# Side-chain edits in a minibinder against a TNT domain-containing protein

The target is a TNT domain-containing protein from Bacillota.

Target sequence: MKIPENIKKWNYPPSEELYKKYEDVYKNPKYYDQETGEIHWPPNDGFVSGTQKVETLHPGMKLDIYGNPTGSFLAPESDSFPSRALAPHSEQAPYYVYEVIADFEVTSGKIAPWFDQPGGGTQIIKYKPNGRTYSIEELIELEIIKQIKP

Starting binder sequence: QVDSLRTRADYEAYADELARRYGGSAEGRAFARRYEKVRRIDPDDDEFFMQVMRLVILRLFRELARAAQ

Backbone model:
Amino acid sequence: MKIPENIKKWNYPPSEELYKKYEDVYKNPKYYDQETGEIHWPPNDGFVSGTQKVETLHPGMKLDIYGNPTGSFLAPESDSFPSRALAPHSEQAPYYVYEVIADFEVTSGKIAPWFDQPGGGTQIIKYKPNGRTYSIEELIELEIIKQIKP
Amino acid sequence: QVDSLRTRADYEAYADELARRYGGSAEGRAFARRYEKVRRIDPDDDEFFMQVMRLVILRLFRELARAAQ
């Protein structure tokens, strides 16, 4: 299956493998600007409205991410890939597992459907008081979590 | 005496004292580097600051105790 010429011109075009699997998502202007390939992220940081809650993570809990630790979104290890409602490129992104090593409060909540994925998993974010987020790198630097995989 | 600290300012004052007191040791220098990162926690996020600072202080004491064996 050949990637359309307009999509080949995107700044970060999909691989042929991803395009075959997620063609309907890549062609959908709800999710991607069809001229530039810019991703249209879900509203509300991807939460189902009203499901956000503050909870404490405890030492030994396992969290994972697809993508670089410059991001801020974590999930409980073992949540299925479709339950995370991630953009297609995340399937080929580096995968990391982190372990919580100190008690700390986070916001968790239910993941809304996006990218034609069902969602329904849990996402975990540490917010700053100003509404921005602590990155995974910042949490590692503070020694609140540590990378255990790879 | 970390358990007697109540506010962000209390933790900062104690951390400043510990950095001065132990700054001549490898353990104290590691503490100072960790403390510098903890200082970057949002100034309005006192609860998170205190939680992390307590962990860093307790780690200093564990490392000092281990070095003394």

All structures and binding effects described here are computed predictions rather than measurements.

## Trial 1: R34K

Arg34, in binder helix 2, forms a salt bridge with target Glu143. With R34K in place, predicted binding falls sharply. No reliable complex emerges. Lysine keeps the charge, so arginine's reach or broad guanidinium group may matter.

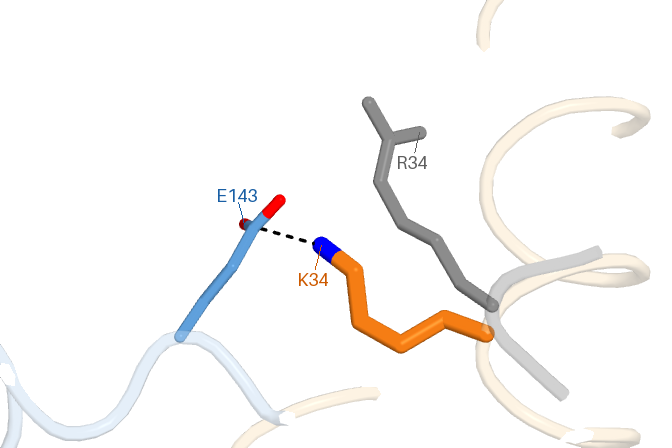
R34K near target Glu143, with the old side chain gray, the new one orange and target residues blue. Here and below, any dashes link polar atoms that lie close in one sampled model; the discussion ignores those that don't recur across predictions.

## Trial 2: R34Y

The running best still pairs Arg34 with target Glu143. If the binder is given R34Y, it is predicted to bind less well. Tyr34 rests against Glu143, and this packing may partly compensate for the lost salt bridge.

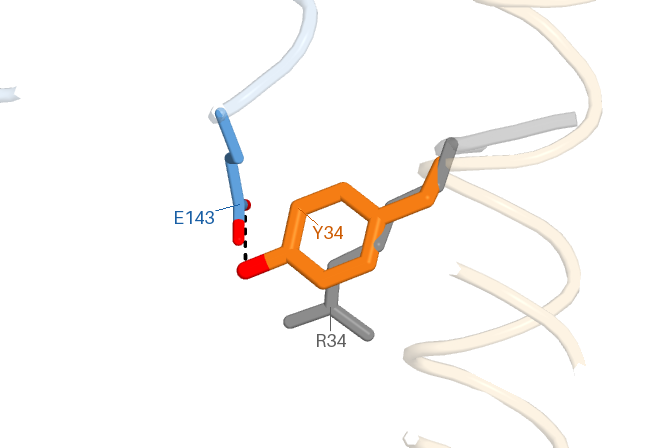
R34Y beside target Glu143.

## Trial 3: R40H

Arg40, in binder helix 2, only grazes target Glu141. The R40H variant is predicted to bind about as well as the running best. His40 makes no lasting target contact, suggesting that the original one contributes little. The edit is not retained.

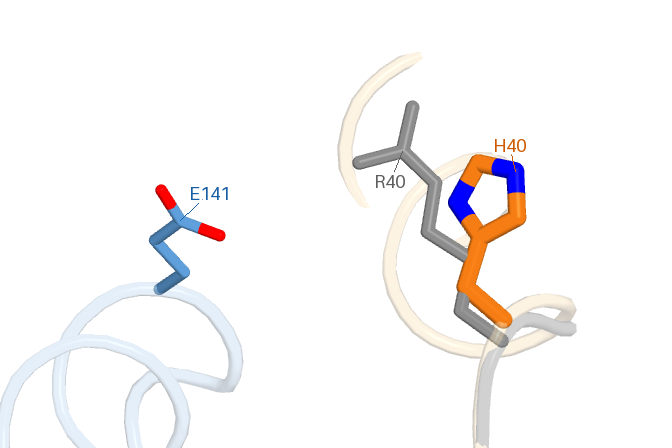
R40H with target Glu141.

## Trial 4: R40Q

This edit replaces the same Arg40, at the fringe of target Glu141. In the R40Q variant, predicted recognition of the target is much poorer. The binder has no dependable placement. Since histidine is tolerated, losing the Glu141 contact does not explain this.

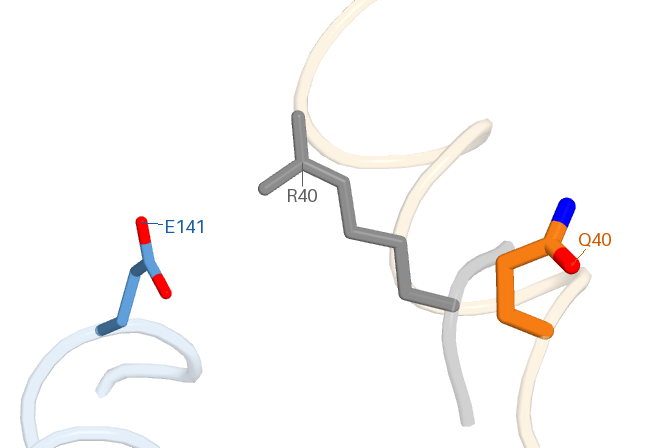
R40Q, overlaid on the earlier design's pose, with target Glu141.

## Trial 5: R59F

Arg59, in binder helix 3, also forms a salt bridge with target Glu143. For R59F, computed binding is greatly weakened relative to the running best. The binding mode becomes uncertain, plausibly because phenylalanine offers the carboxylate neither charge nor a hydrogen-bond donor.

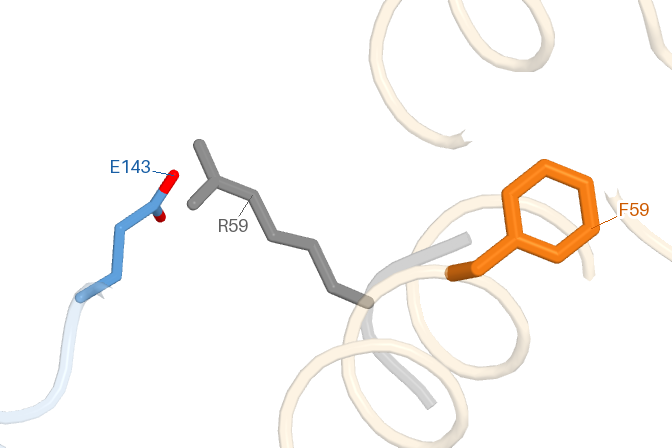
R59F, superposed on the earlier design's pose, with target Glu143.

## Trial 6: I41K

Ile41, in binder helix 2, lies against target Leu142. With I41K in place, modelled binding drops steeply. Lys41 forms a salt bridge with target Glu141. Binder Asp42 pairs with target Lys128 but nears the like-charged Glu138, and binder Phe48 leaves target Lys126. The new ion pairs apparently cannot replace hydrophobic packing on Leu142.

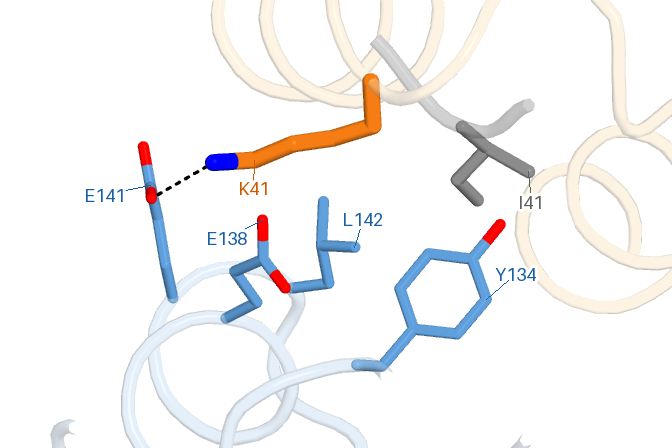
I41K among target Tyr134, Glu138, Glu141 and Leu142.

## Trial 7: K37E

Lys37, in binder helix 2, rests on target Glu141. Given K37E, the binder is expected to bind far less well. No convincing complex is found. Reversing the charge probably introduces repulsion from Glu141 and its acidic neighbours.

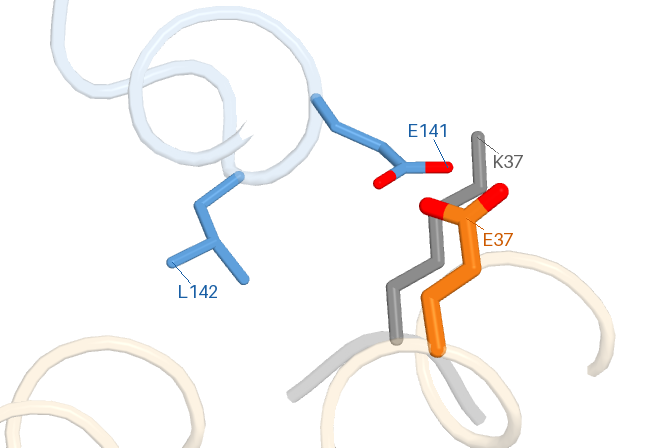
K37E, overlaid on the earlier design's pose, with target Glu141 and Leu142.

## Trial 8: V52R

Val52, in binder helix 3, contacts target Leu142. The V52R variant is predicted to bind worse. Arg52 lies against target Ile144 instead, and binder Phe48 also loses Leu142. Binder Arg33 replaces Arg34 as a partner of target Glu143, binder Lys37 moves from Glu141 to Glu143, and binder Asp42 pairs with target Lys128. The long, charged side chain seems to disturb packing around Leu142.

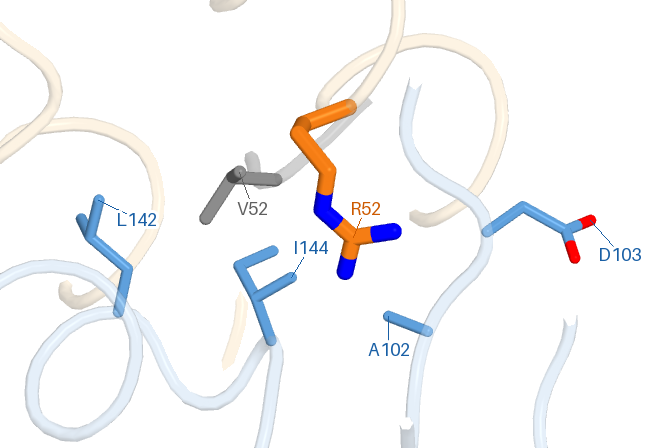
V52R with target Ala102, Asp103, Leu142 and Ile144.

## Trial 9: Q51L

Gln51, in binder helix 3, brushes target Asp103, Phe104 and Glu105. In the Q51L variant, predicted recognition is intact. Leu51 is similarly peripheral, skimming Asp103, Phe104 and Ile144, which may explain the tolerance. Binder Asp44 gains a backbone hydrogen bond with target Tyr134, while binder Asp45 loses its own bond to that residue and binder Lys37 leaves target Glu141. The edit is not retained.

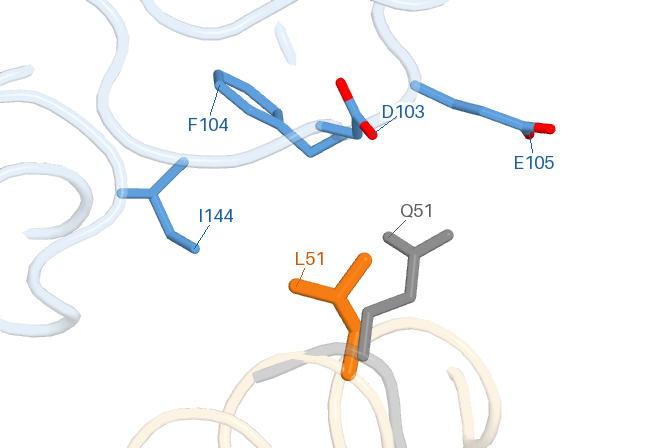
Q51L near target Asp103, Phe104, Glu105 and Ile144.

## Trial 10: F48S

Phe48, in binder helix 3, sits against target Lys126, Tyr134 and Leu142. For F48S, computed binding is much weaker than in the running best. The complex is no longer well defined. A small, polar serine presumably leaves the ring's largely nonpolar site unfilled.

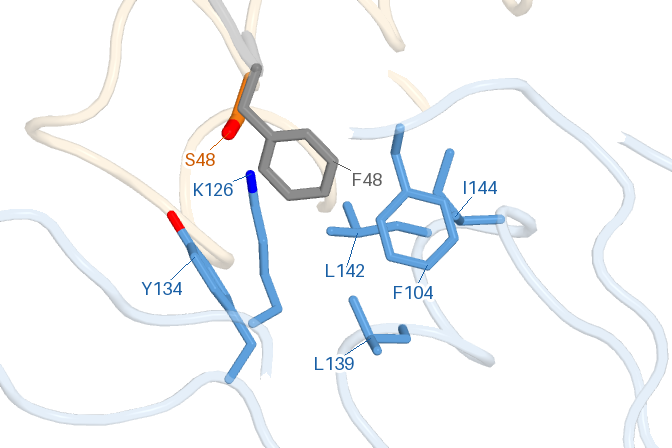
F48S, superposed on the earlier design's pose, with target Phe104, Lys126, Tyr134, Leu139, Leu142 and Ile144.

## Trial 11: F48A

This edit also removes the Phe48 ring from target Lys126, Tyr134 and Leu142. With F48A in place, predicted binding falls markedly. The binder shifts, and Ala48 only skims target Lys128, Pro129 and Tyr134. Binder Asp45 trades Pro129 and Tyr134 for a hydrogen bond to Asn130, and binder Leu55 leaves target Ala102. Binder Lys37 and Asp42 gain salt bridges with target Glu143 and Lys128, respectively. Alanine is nonpolar, so the shared problem with serine is probably lost bulk.

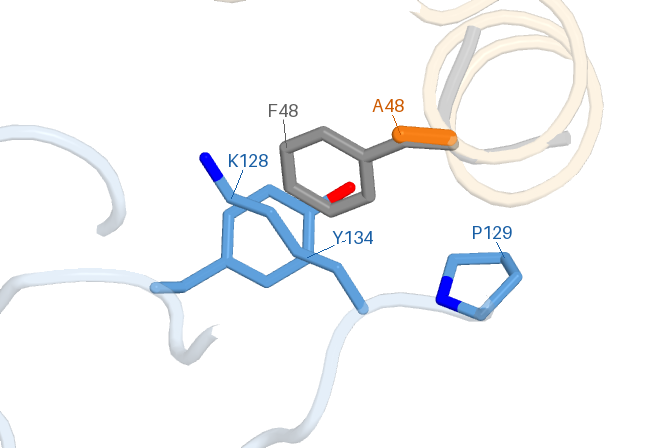
F48A, with the old binder overlaid on the new pose, near target Lys128, Pro129 and Tyr134.

## Trial 12: D45V

Asp45, in the binder loop between helices 2 and 3, touches target Pro129 and hydrogen-bonds to Tyr134. If the binder is given D45V, it is expected to bind much worse. No trustworthy placement results. Valine's side chain cannot hydrogen-bond, and its branching may also suit the loop poorly.

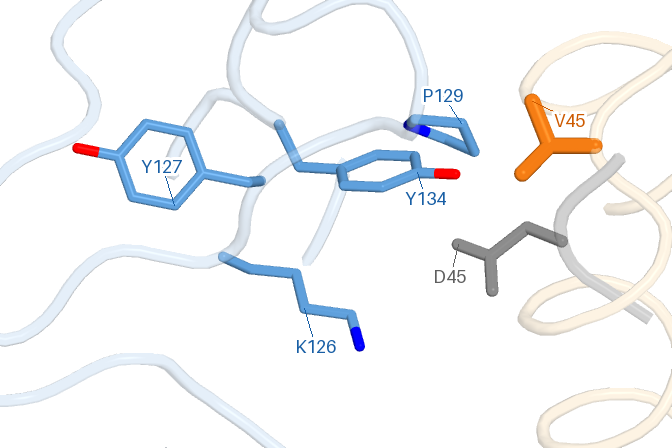
D45V with target Lys126, Tyr127, Pro129 and Tyr134.

## Trial 13: I41Y

Binder Ile41 provides aliphatic packing against target Leu142. The I41Y variant is predicted to bind far worse. Its position on the target is unresolved. Taken with lysine, this suggests that the site prefers a compact nonpolar side chain to longer ones with polar tips.

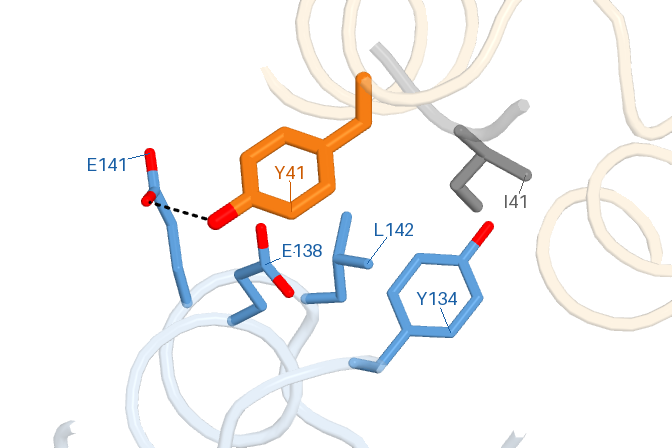
I41Y among target Tyr134, Glu138, Glu141 and Leu142.

## Trial 14: V52I

The running best has Val52 against target Leu142. In the V52I variant, modelled recognition is much poorer. No credible complex forms. Space may be tight, although the contacts do not explain why an added methylene fares worse than arginine.

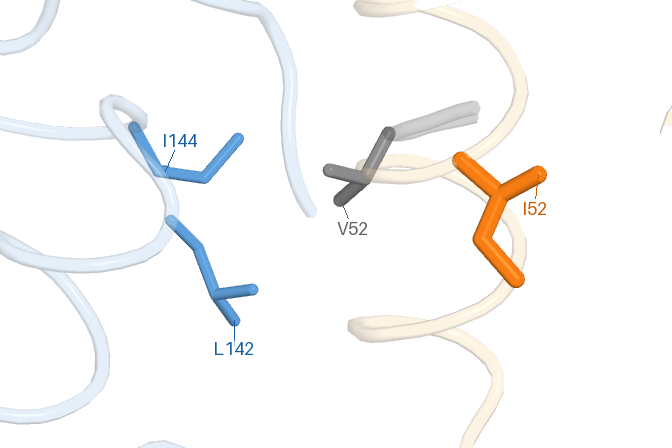
V52I, overlaid on the earlier design's pose, with target Leu142 and Ile144.

## Trial 15: D42F

Asp42, in the binder loop after helix 2, lightly touches target Asn130 and Tyr134. For D42F, computed binding is weakened relative to the running best. Phe42 lies against target Tyr134 and Leu142, while binder Phe48 exchanges Leu142 for Leu139. The new ring may compete with Phe48 for the same surface.

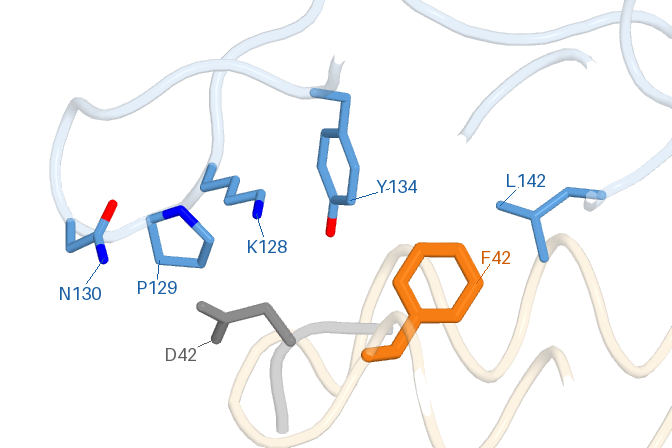
D42F near target Lys128, Pro129, Asn130, Tyr134 and Leu142.

## Trial 16: L55R

Leu55, in binder helix 3, rests on target Ala102. With L55R in place, predicted binding rises substantially. Arg55 keeps that contact and hydrogen-bonds to the backbone of target Leu142 and Glu143. Its aliphatic stem probably stands in for leucine while its guanidinium reaches carbonyl oxygens on an acidic surface. This variant becomes the running best.

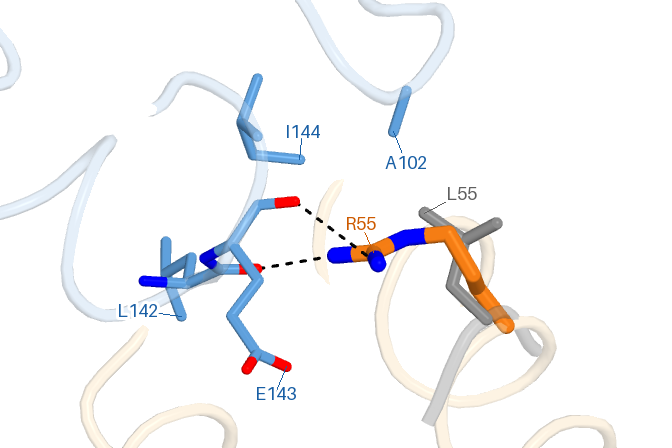
L55R with target Ala102, Leu142, Glu143 and Ile144.

## Trial 17: A19V

Ala19, in binder helix 1, has no persistent target contact. Given A19V on top of L55R, the binder is expected to bind about equally well. Val19 also stays off the interface, which probably explains the tolerance, although binder Val38 now meets target Leu142. The edit is not retained.

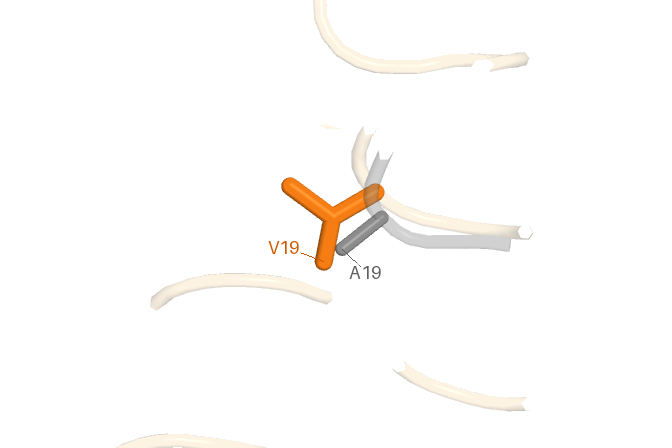
A19V, with no target residue close enough to draw.

## Trial 18: D42T

In the running best, binder Asp42 grazes target Lys128, Asn130 and Tyr134. The D42T variant is predicted to bind better. Thr42 settles against Tyr134, binder Ile41 gains target Tyr134 and Glu138, and binder Val38 reaches Leu142. Threonine removes a negative charge near Glu138 without phenylalanine's bulk, which may allow closer packing. This variant, carrying L55R + D42T, becomes the running best.

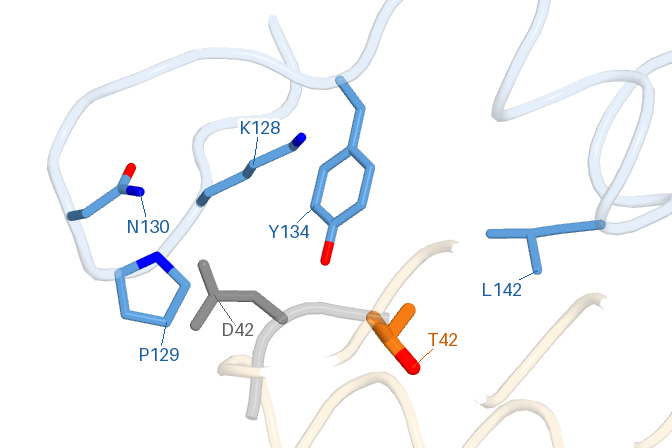
D42T near target Lys128, Pro129, Asn130, Tyr134 and Leu142.

## Trial 19: F48I

Binder Phe48 now contacts target Lys126, Tyr134, Leu139, Leu142 and Ile144. In the F48I variant, predicted recognition is poorer. Ile48 reaches only Phe104 and Lys126, and binder Asp45 stops packing against Tyr134. Binder Thr42 gains target Leu142, and binder Gln51 hydrogen-bonds to the backbone of target Asp103. Isoleucine apparently cannot span the site as the ring does, and Phe48 stays.

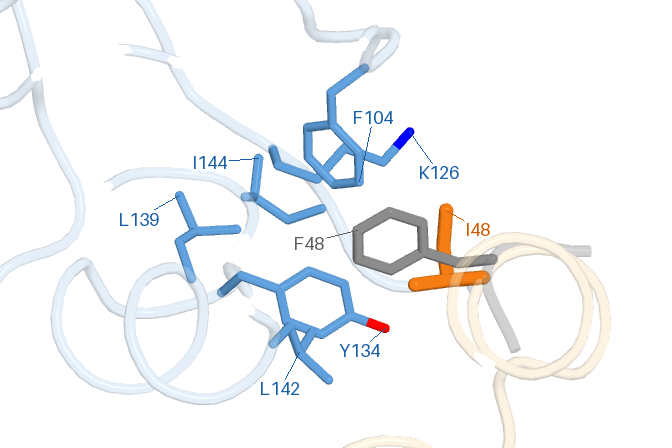
F48I among target Phe104, Lys126, Tyr134, Leu139, Leu142 and Ile144.

## Final design and target preferences

The overall best design carries L55R + D42T. It has a confidently modelled interface and is predicted to bind far better than the starting binder.

Final binder sequence: QVDSLRTRADYEAYADELARRYGGSAEGRAFARRYEKVRRITPDDDEFFMQVMRRVILRLFRELARAAQ

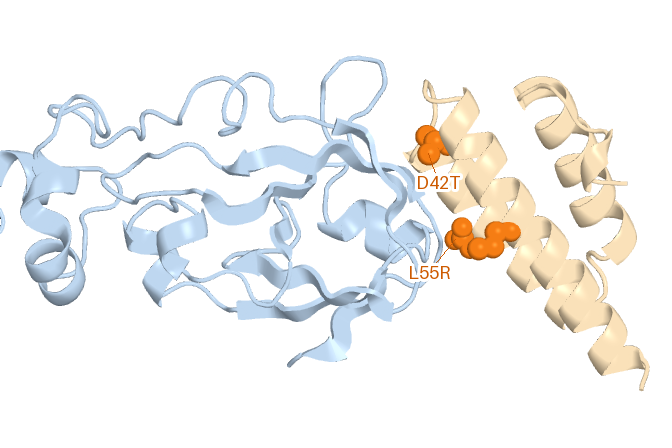
The final complex, with the target pale blue, the binder pale orange and the side chains changed by L55R + D42T as orange spheres.

The predictions favor close packing around target Tyr134 and Leu142. On the binder, this means a large aromatic Phe48, compact aliphatic Ile41 and Val52, and a small, neutral Thr42, with Val38 also meeting Leu142. Binder Asp45 adds a hydrogen bond to Tyr134.

Around this patch, they favor basic binder residues facing target Glu141 and Glu143. Arg34 and Arg59 pair with Glu143, and Arg55 covers target Ala102 while hydrogen-bonding to the Glu143 backbone. Lys37 rests on Glu141, which also forms a salt bridge with Arg40 in the final model.

The predictions disfavor shrinking binder position 48, enlarging 41 or 52, and placing phenylalanine at 42 or 59, valine at 45, glutamine at 40 or an acid at 37. Even the conservative R34K and V52I carry large predicted costs, and new salt bridges do not appear to compensate for disturbed packing.